# Fitting a minibinder to a Campylobacter acyl carrier protein

The target is an acyl carrier protein from Campylobacter, a member of a family that holds growing acyl chains during lipid synthesis. The site is largely helical. Its greasy side chains, including Phe32, Ile35, Ile38, Met39 and Ile54, are bordered by Ser30, Ser31 and the acidic Glu42, Glu43 and Glu51.

Target sequence: MEKILEIVSRISKISKKDLIAHADDPMQWSSFTHIEIIMALEEEFECVFDENEIIEMKTLNKIHHFVEKKIDQ

The binder is a 90-residue miniprotein that meets this site with its second and third helices.

Starting binder sequence: SLREALRRTARESLRAKAARGEPTAPELVGALPLAGLLVLRRARRRGELEGNPETIQAYFDVVFRYERRAEREPTLPVDEIVDDLDRALQ

All structures and changes in binding here are computed, not measured. Each mutant is compared with the baseline, the best design so far, which at first is the starting binder.

## 1. L40F+R41S

Binder Leu40 rests on target Met39, while binder Arg41 forms a salt bridge with target Glu42 and a hydrogen bond to the backbone of target Phe49. Does L40F+R41S gain or lose affinity?

Prediction: It loses a great deal. Phe40 reaches target Ile35 as well as Met39, and Ser41 hydrogen-bonds to target Glu42, but the salt bridges to Glu42 from binder positions 41 and 44 both disappear. That may outweigh the added packing, though neither swap is tested alone.

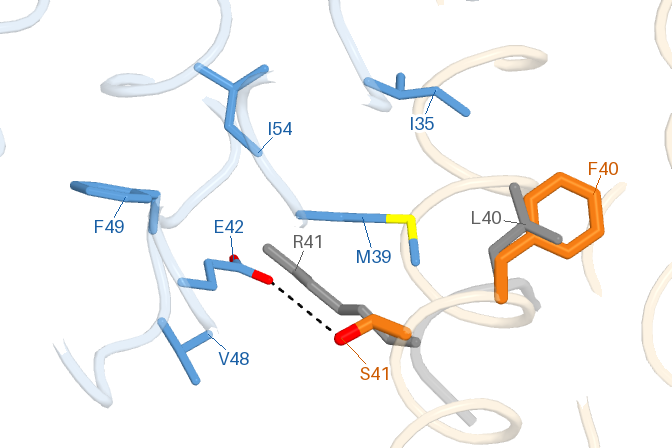
R41S and L40F near target Ile35, Met39, Glu42 and Phe49, with old side chains gray, new ones orange and target residues blue. In every panel, a dashed line is a polar contact in that particular model; the text follows the consensus of the predictions, so the two can differ.

## 2. L37I+F60Y

Binder Leu37 sits against target Ile35, Ile38 and Met39, and binder Phe60 against target Phe32. Is L37I+F60Y likely to gain or lose affinity?

Prediction: Likely to lose heavily. The mutant cannot be placed reliably on the target. Isoleucine branches closer to the backbone and tyrosine adds a hydroxyl, and either could upset a close fit.

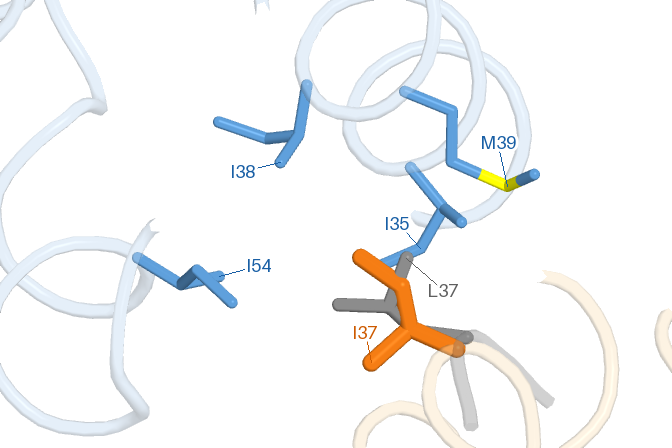
L37I beside target Ile35, Ile38, Met39 and Ile54.

## 3. P33H+L40V+R41M

Binder Pro33 touches target Ser31 and Ile35, Leu40 touches target Met39, and Arg41 bonds to target Glu42 and Phe49. Is P33H+L40V+R41M a tighter or a looser binder than the baseline?

Prediction: Much looser, with no dependable binding arrangement. A polar ring, a shorter side chain and a lost charge arrive together along the second helix, so the cause cannot be singled out.

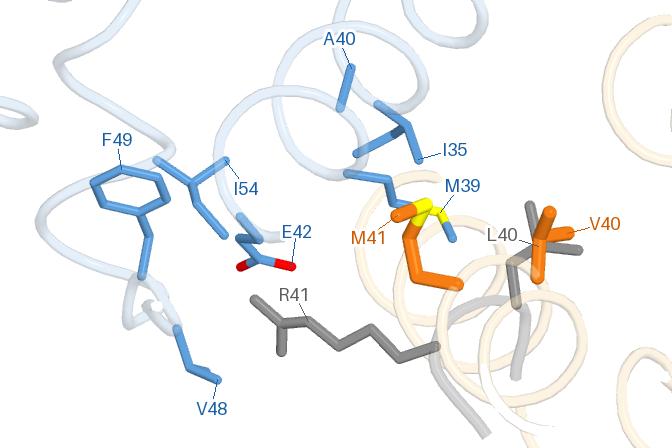
R41M and L40V laid onto the earlier design's pose, near target Ile35, Met39, Glu42 and Phe49.

## 4. A31V

Binder Ala31, in the second helix, makes no lasting contact with the target. Does A31V tighten or loosen the modelled complex?

Prediction: Neither; the complex holds about as well. Val31 also stays clear of the target, so its extra bulk seems to have nothing to grip.

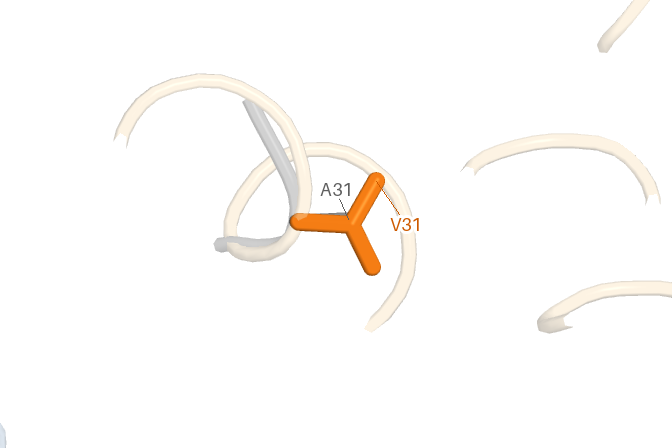
A31V, with no target residue close enough to draw.

## 5. L49Q+E67F

Binder Leu49, in a loop, grazes target Met39, and binder Glu67 hydrogen-bonds to target Ser31. Does L49Q+E67F bind worse than the baseline?

Prediction: Yes, far worse, and its placement becomes uncertain. The loop loses a greasy side chain while a large ring replaces an acid at the site's polar edge. Either could be responsible.

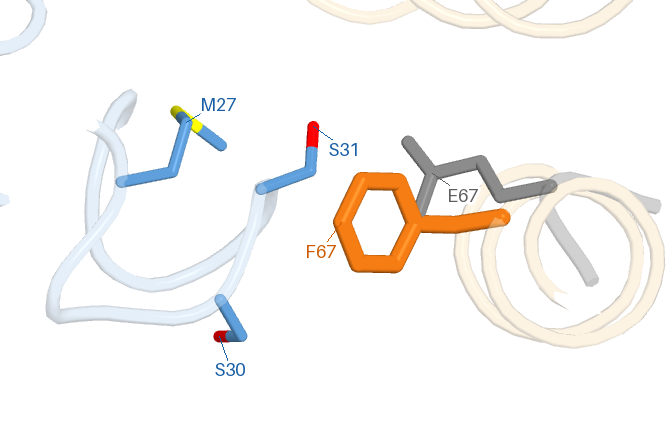
E67F beside target Met27, Ser30 and Ser31.

## 6. L37N

Binder Leu37 lies among target Ile35, Ile38 and Met39. Does L37N gain or lose affinity relative to the baseline?

Prediction: It loses sharply, and no trustworthy complex emerges. With its present neighbours, Leu37 appears to supply hydrophobic packing that a small, polar amide cannot replace.

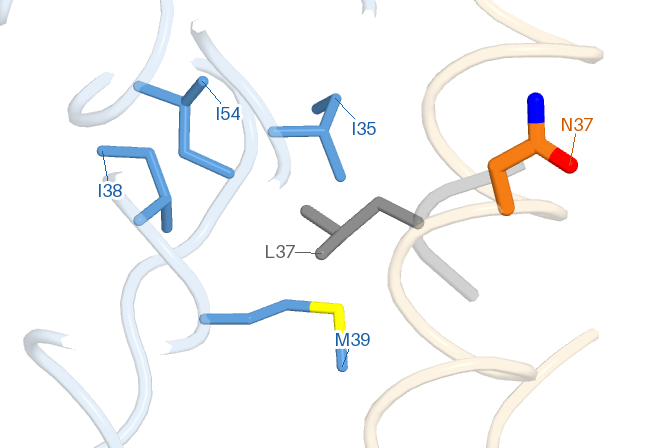
L37N beside target Ile35, Ile38, Met39 and Ile54.

## 7. R20E+R44K+T55A

Binder Arg20 and Thr55 lie off the interface. Binder Arg44 leans on target Met39, hydrogen-bonds to its backbone and forms salt bridges with target Glu42 and Glu43. Is R20E+R44K+T55A likely to gain or lose affinity?

Prediction: Likely neither; affinity probably holds. Lys44 retains the Met39 packing and the Glu43 salt bridge, while the other new residues stay away from the target. A long, positive side chain may be enough at position 44. The baseline is unchanged.

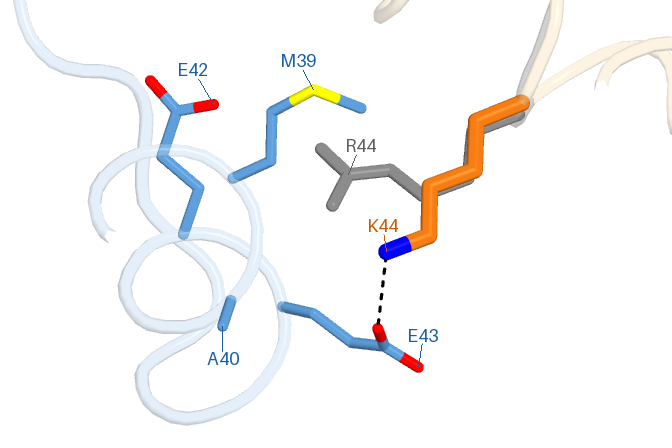
R44K beside target Met39, Ala40, Glu42 and Glu43.

## 8. R42E+F64D

Neither binder Arg42, in the second helix, nor binder Phe64, in the third, has a persistent target contact. Is R42E+F64D tighter or looser than the baseline?

Prediction: Tighter. Asp64 brushes target Ser30, binder Phe60 gains contact with target Ile35, and binder Glu42 remains off the interface. A small acid may suit the serine edge better than a phenyl ring, but these modest changes do not fully explain the gain or assign it to one swap. This mutant becomes the baseline.

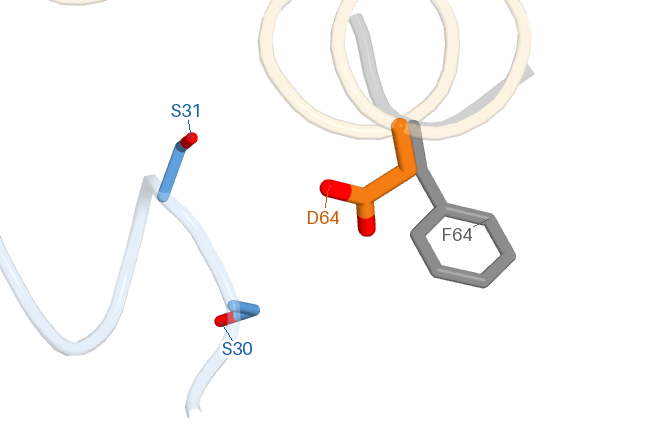
F64D beside target Ser30 and Ser31.

## 9. P26R+P33L+L37N

Binder Pro26 has no regular partner on the target, Pro33 meets target Ser31 and Ile35, and Leu37 now contacts target Ile35, Ile38, Met39 and Ile54. Does P26R+P33L+L37N tighten or loosen the modelled complex?

Prediction: It tightens the complex. Arg26 lies along target Ile55 and pairs with target Glu56. Leu33 covers target Ile35, while Asn37 touches target Ile35 and Ile54 and hydrogen-bonds to target Glu42.

Other contacts shift too. Binder Lys17 pairs with target Glu51, and binder Phe60 and Val63 engage target Ser31. Binder Arg41 loses its bond to target Phe49, Arg44 its bridge to target Glu42, and Glu67 its bond to target Ser31.

L37N alone was strongly unfavourable in mutant 6, so its effect seems to depend on its surroundings. Perhaps the other changes reseat the helix so that the amide finds a partner. All three swaps enter the baseline.

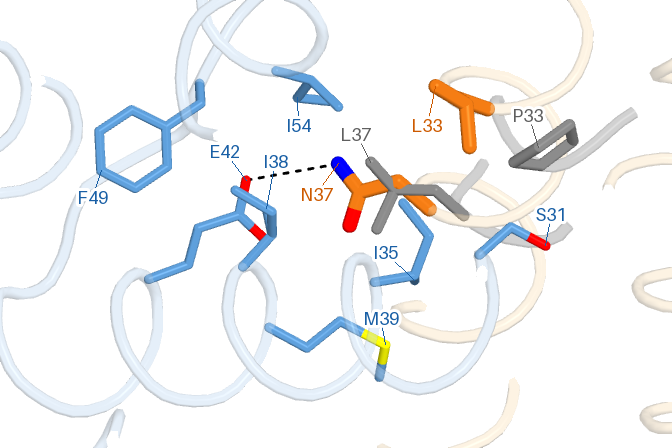
L37N and P33L near target Ser31, Ile35, Met39, Glu42 and Ile54.

## 10. R41T

Binder Arg41 now forms a salt bridge with target Glu42 and rests against target Val48. Does R41T bind worse than the baseline?

Prediction: No, it binds better, although Thr41 only skims target Met39 and Glu42. The contacts do not explain this. With binder Asn37 now bonding to target Glu42, the long arginine may be dispensable; the unfavourable mutants 1 and 3 removed it in a different setting and alongside other swaps. R41T joins the baseline.

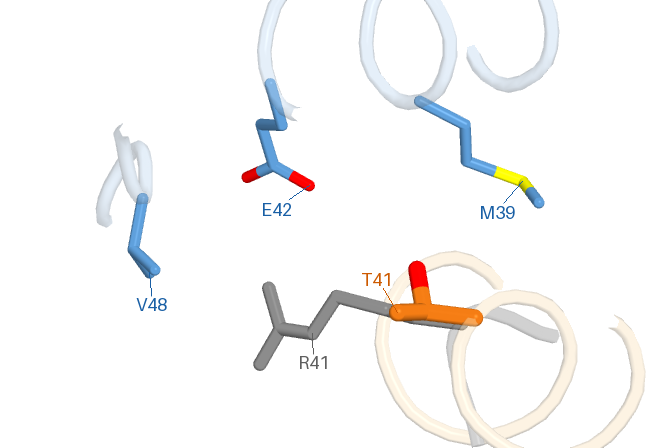
R41T beside target Met39, Glu42 and Val48.

## 11. R26L+E27D+E67A

Binder Arg26 contacts target Ile55 and Glu56, binder Glu27 just reaches target Glu51, and binder Glu67 now pairs with target Lys58. Does R26L+E27D+E67A gain or lose affinity?

Prediction: Neither gain nor loss. Leu26 and Asp27 make only glancing contact with target Ile55 and Glu51, respectively, and Ala67 makes none. At target Ser31, binder Asp64 gains packing as Phe60 loses a hydrogen bond. The lost salt bridges may be worth little, as is common at water-exposed edges. The baseline stays.

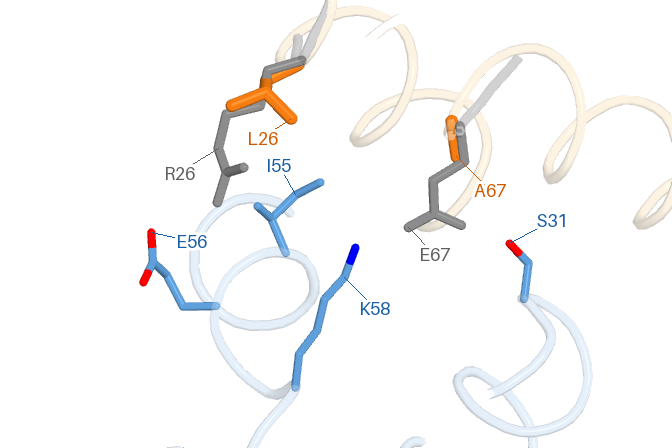
R26L and E67A near target Ser31, Ile55, Glu56 and Lys58.

## 12. E27R+F60H

Binder Glu27 lightly touches target Glu51. Binder Phe60 nestles against target Ser31, Phe32 and Ile35, with a backbone hydrogen bond to Ser31. Is E27R+F60H likely to gain or lose affinity?

Prediction: Likely to lose a great deal; the model finds no convincing fit. Histidine's smaller, polar ring is a plausible misfit for this greasy patch, though E27R may contribute.

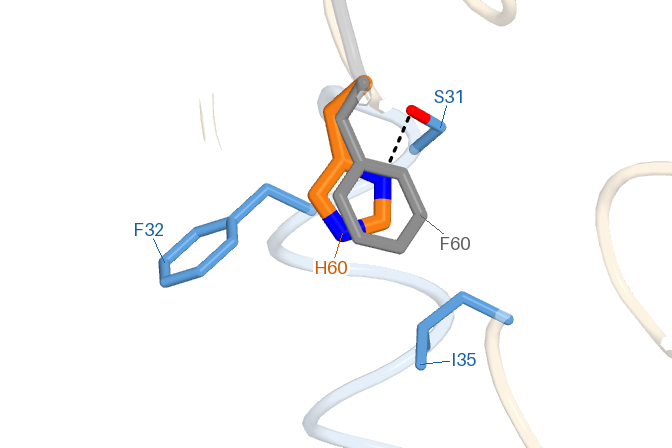
F60H beside target Ser31, Phe32 and Ile35.

## 13. L33I+R44Y+D64L

Binder Leu33 now spans target Ile35 and Ile54, and Arg44 holds target Met39 and Glu43. Binder Asp64 sits against target Ser30 and hydrogen-bonds to target Ser31, including its backbone. Is L33I+R44Y+D64L tighter or looser than the baseline?

Prediction: Far looser, with no reliable placement. Tyrosine cannot form the salt bridge, leucine's side chain cannot accept hydrogen bonds, and isoleucine reshapes a hydrophobic contact. Any of these could matter.

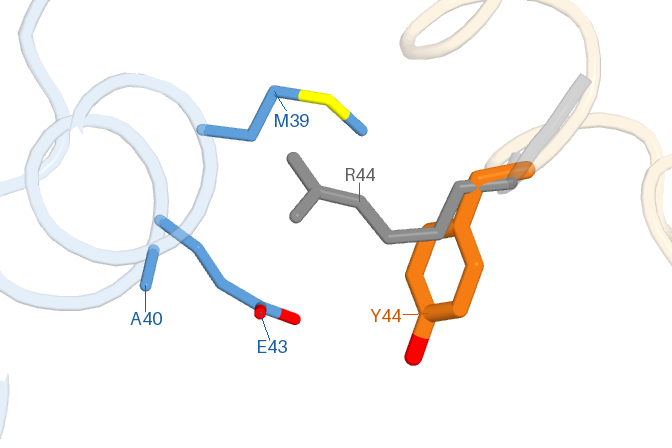
R44Y laid onto the earlier design's pose, near target Met39, Ala40 and Glu43.

## 14. L34M+F60L

Binder Leu34 leans on target Glu51, and binder Phe60 covers target Ser31, Phe32 and Ile35. Does L34M+F60L tighten or loosen the modelled complex?

Prediction: It loosens the complex greatly. Met34 extends to target Asp50 as well as Glu51, but Leu60 retains only target Phe32. Binder Asn37 also slips from target Ile35, and Leu40 from target Phe32. New contacts from binder Val29 to target Ile55 and Glu67 to target Ser31 apparently cannot compensate. Leucine may underfill the ring's space, though the swaps are not separated.

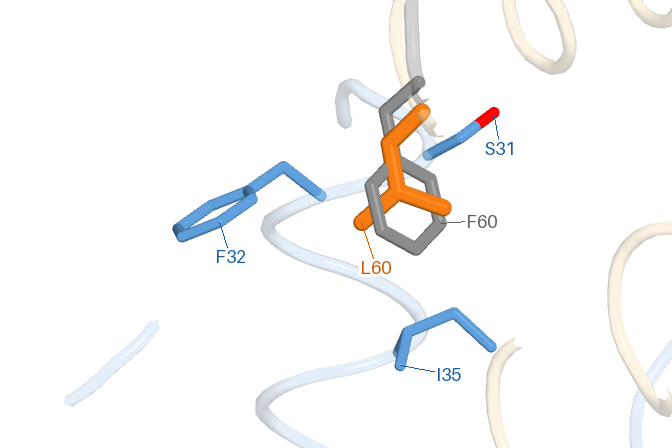
F60L beside target Ser31, Phe32 and Ile35.

## 15. R44K

Binder Arg44 lies against target Met39 and Glu43, hydrogen-bonding to the backbone of the first and forming a salt bridge with the second. Does R44K bind worse than the baseline?

Prediction: No, it binds about the same. Lys44 keeps the Met39 packing and the salt bridge but drops the hydrogen bond. As in mutant 7, that bond appears expendable. The baseline keeps arginine.

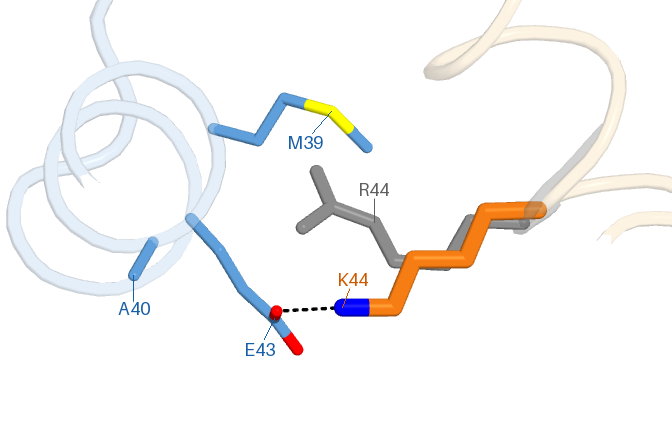
R44K beside target Met39, Ala40 and Glu43.

## 16. L6F

Binder Leu6, in the first helix, lies away from the interface. Does L6F gain or lose affinity?

Prediction: Neither gain nor loss. Phe6 is also out of the target's reach, and the binder seems to accommodate the ring. The swap is not kept.

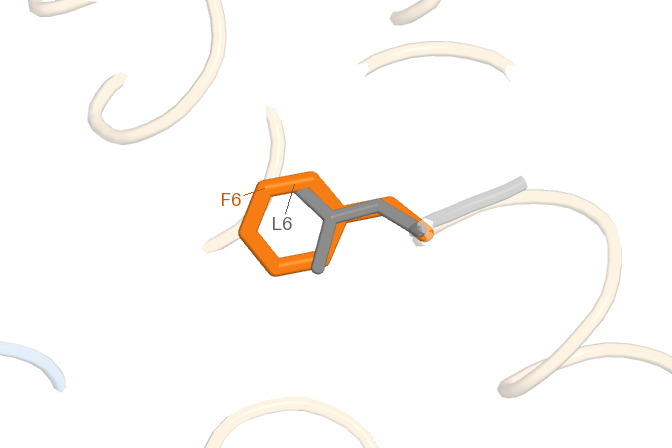
L6F, with no target residue near enough to draw.

## 17. R26E+G30D+L49F

Binder Arg26 engages target Ile55 and Glu56, Gly30 skims target Glu51 and Ile55, and Leu49 grazes target Met39. Is R26E+G30D+L49F likely to gain or lose affinity?

Prediction: Likely to lose affinity. Asp30 meets target Ile55 and pairs with target Lys58, and Phe49 settles on target Phe32 and Met39. However, Glu26 leaves the interface, binder Lys17 loses target Glu51, and binder Asn37 loses its bond to target Glu42. Since mutant 11 tolerates losing Arg26, the likelier cause is added negative charge near an acidic surface, or the wider shift in contacts.

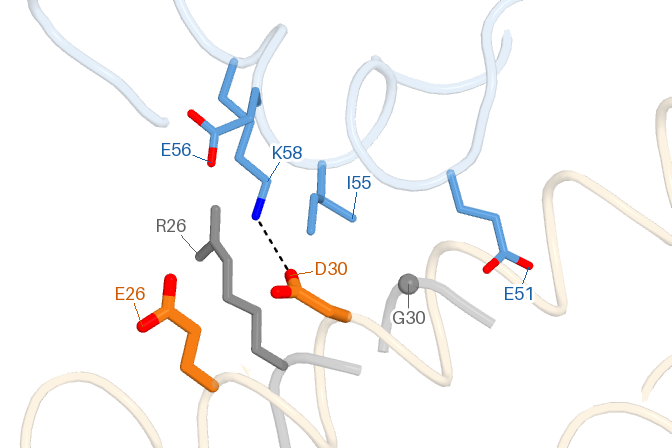
G30D and R26E near target Glu51, Ile55, Glu56 and Lys58.

## 18. A31Y+L34Y+V63R

Binder Ala31 now just reaches target Glu51, Leu34 rests on that same residue, and Val63 sits against target Ser31. Is A31Y+L34Y+V63R tighter or looser than the baseline?

Prediction: Much looser. Both tyrosines contact target Glu51, and Tyr34 also reaches target Asp50 and Ile54. Arg63 hydrogen-bonds to target Ser31 but brings its positive charge close to target Lys58. Binder Arg26 loses its partners, and Leu40 lets go of target Phe32. Repulsion and added bulk may together displace the binder.

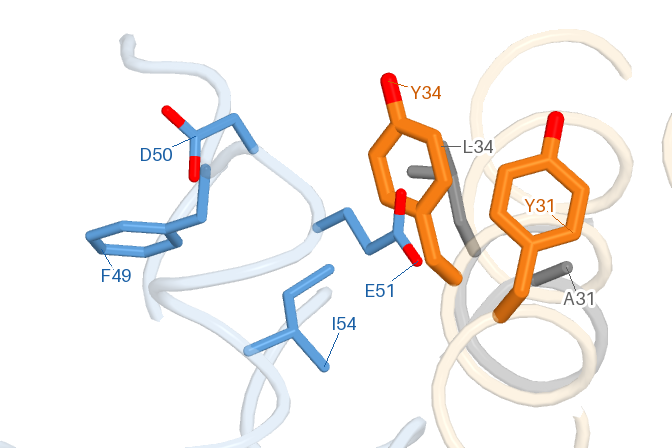
L34Y and A31Y near target Phe49, Asp50, Glu51 and Ile54.

## 19. L33I+R44E

Binder Leu33 bridges target Ile35 and Ile54, while binder Arg44 lies on target Met39 and pairs with target Glu43. Does L33I+R44E tighten or loosen the modelled complex?

Prediction: It loosens the complex severely, leaving the binder's position in doubt. Glu44 would face a like charge in target Glu43. However, L33I also appears in mutant 13 and could account for both results.

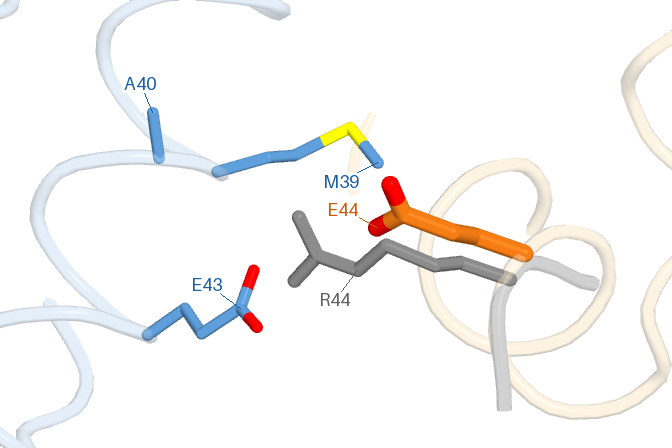
R44E beside target Met39, Ala40 and Glu43.

## What does this target want from a binder?

The best design is mutant 10, carrying P26R+P33L+L37N+R41T+R42E+F64D. It is predicted to bind far better than the starting binder, with a confidently modelled interface.

Final binder sequence: SLREALRRTARESLRAKAARGEPTARELVGALLLAGNLVLTEARRRGELEGNPETIQAYFDVVDRYERRAEREPTLPVDEIVDDLDRALQ

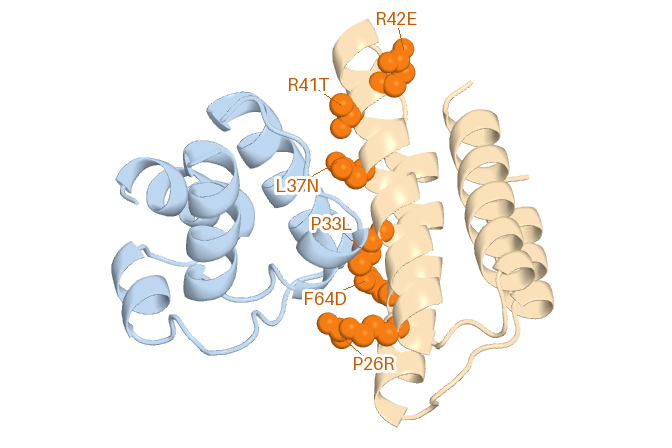
The whole final complex, with the target pale blue, the binder pale orange and side chains that differ from the start as orange spheres.

The predictions favour well-fitted hydrophobic side chains over target Phe32, Ile35, Met39 and Ile54, supplied by binder Leu33, Leu40, Ile56 and Phe60. Every mutant that replaces Phe60, Leu40, Leu33 or the adjoining Leu34 is predicted to bind far worse, although each carries other swaps.

Around this centre, they favour a long, positive side chain at binder position 44, arginine or lysine, facing target Met39 and Glu43. Binder Asp64 suits target Ser30 and Ser31, with Val63 alongside. Binder Asn37 offers a hydrogen bond to target Glu42, but is favoured only in the remodelled interface, where threonine also outperforms arginine at position 41. At the rim, binder Lys17, Arg26 and Glu67 pair with target Glu51, Glu56 and Lys58, respectively, and the last two pairs seem optional.

The predictions argue against smaller or more polar replacements for binder Phe60, extra bulk near target Glu51, acids facing target Glu43 or Glu56, and positive charge beside target Lys58. These cautions come from combined swaps, so they remain inferences.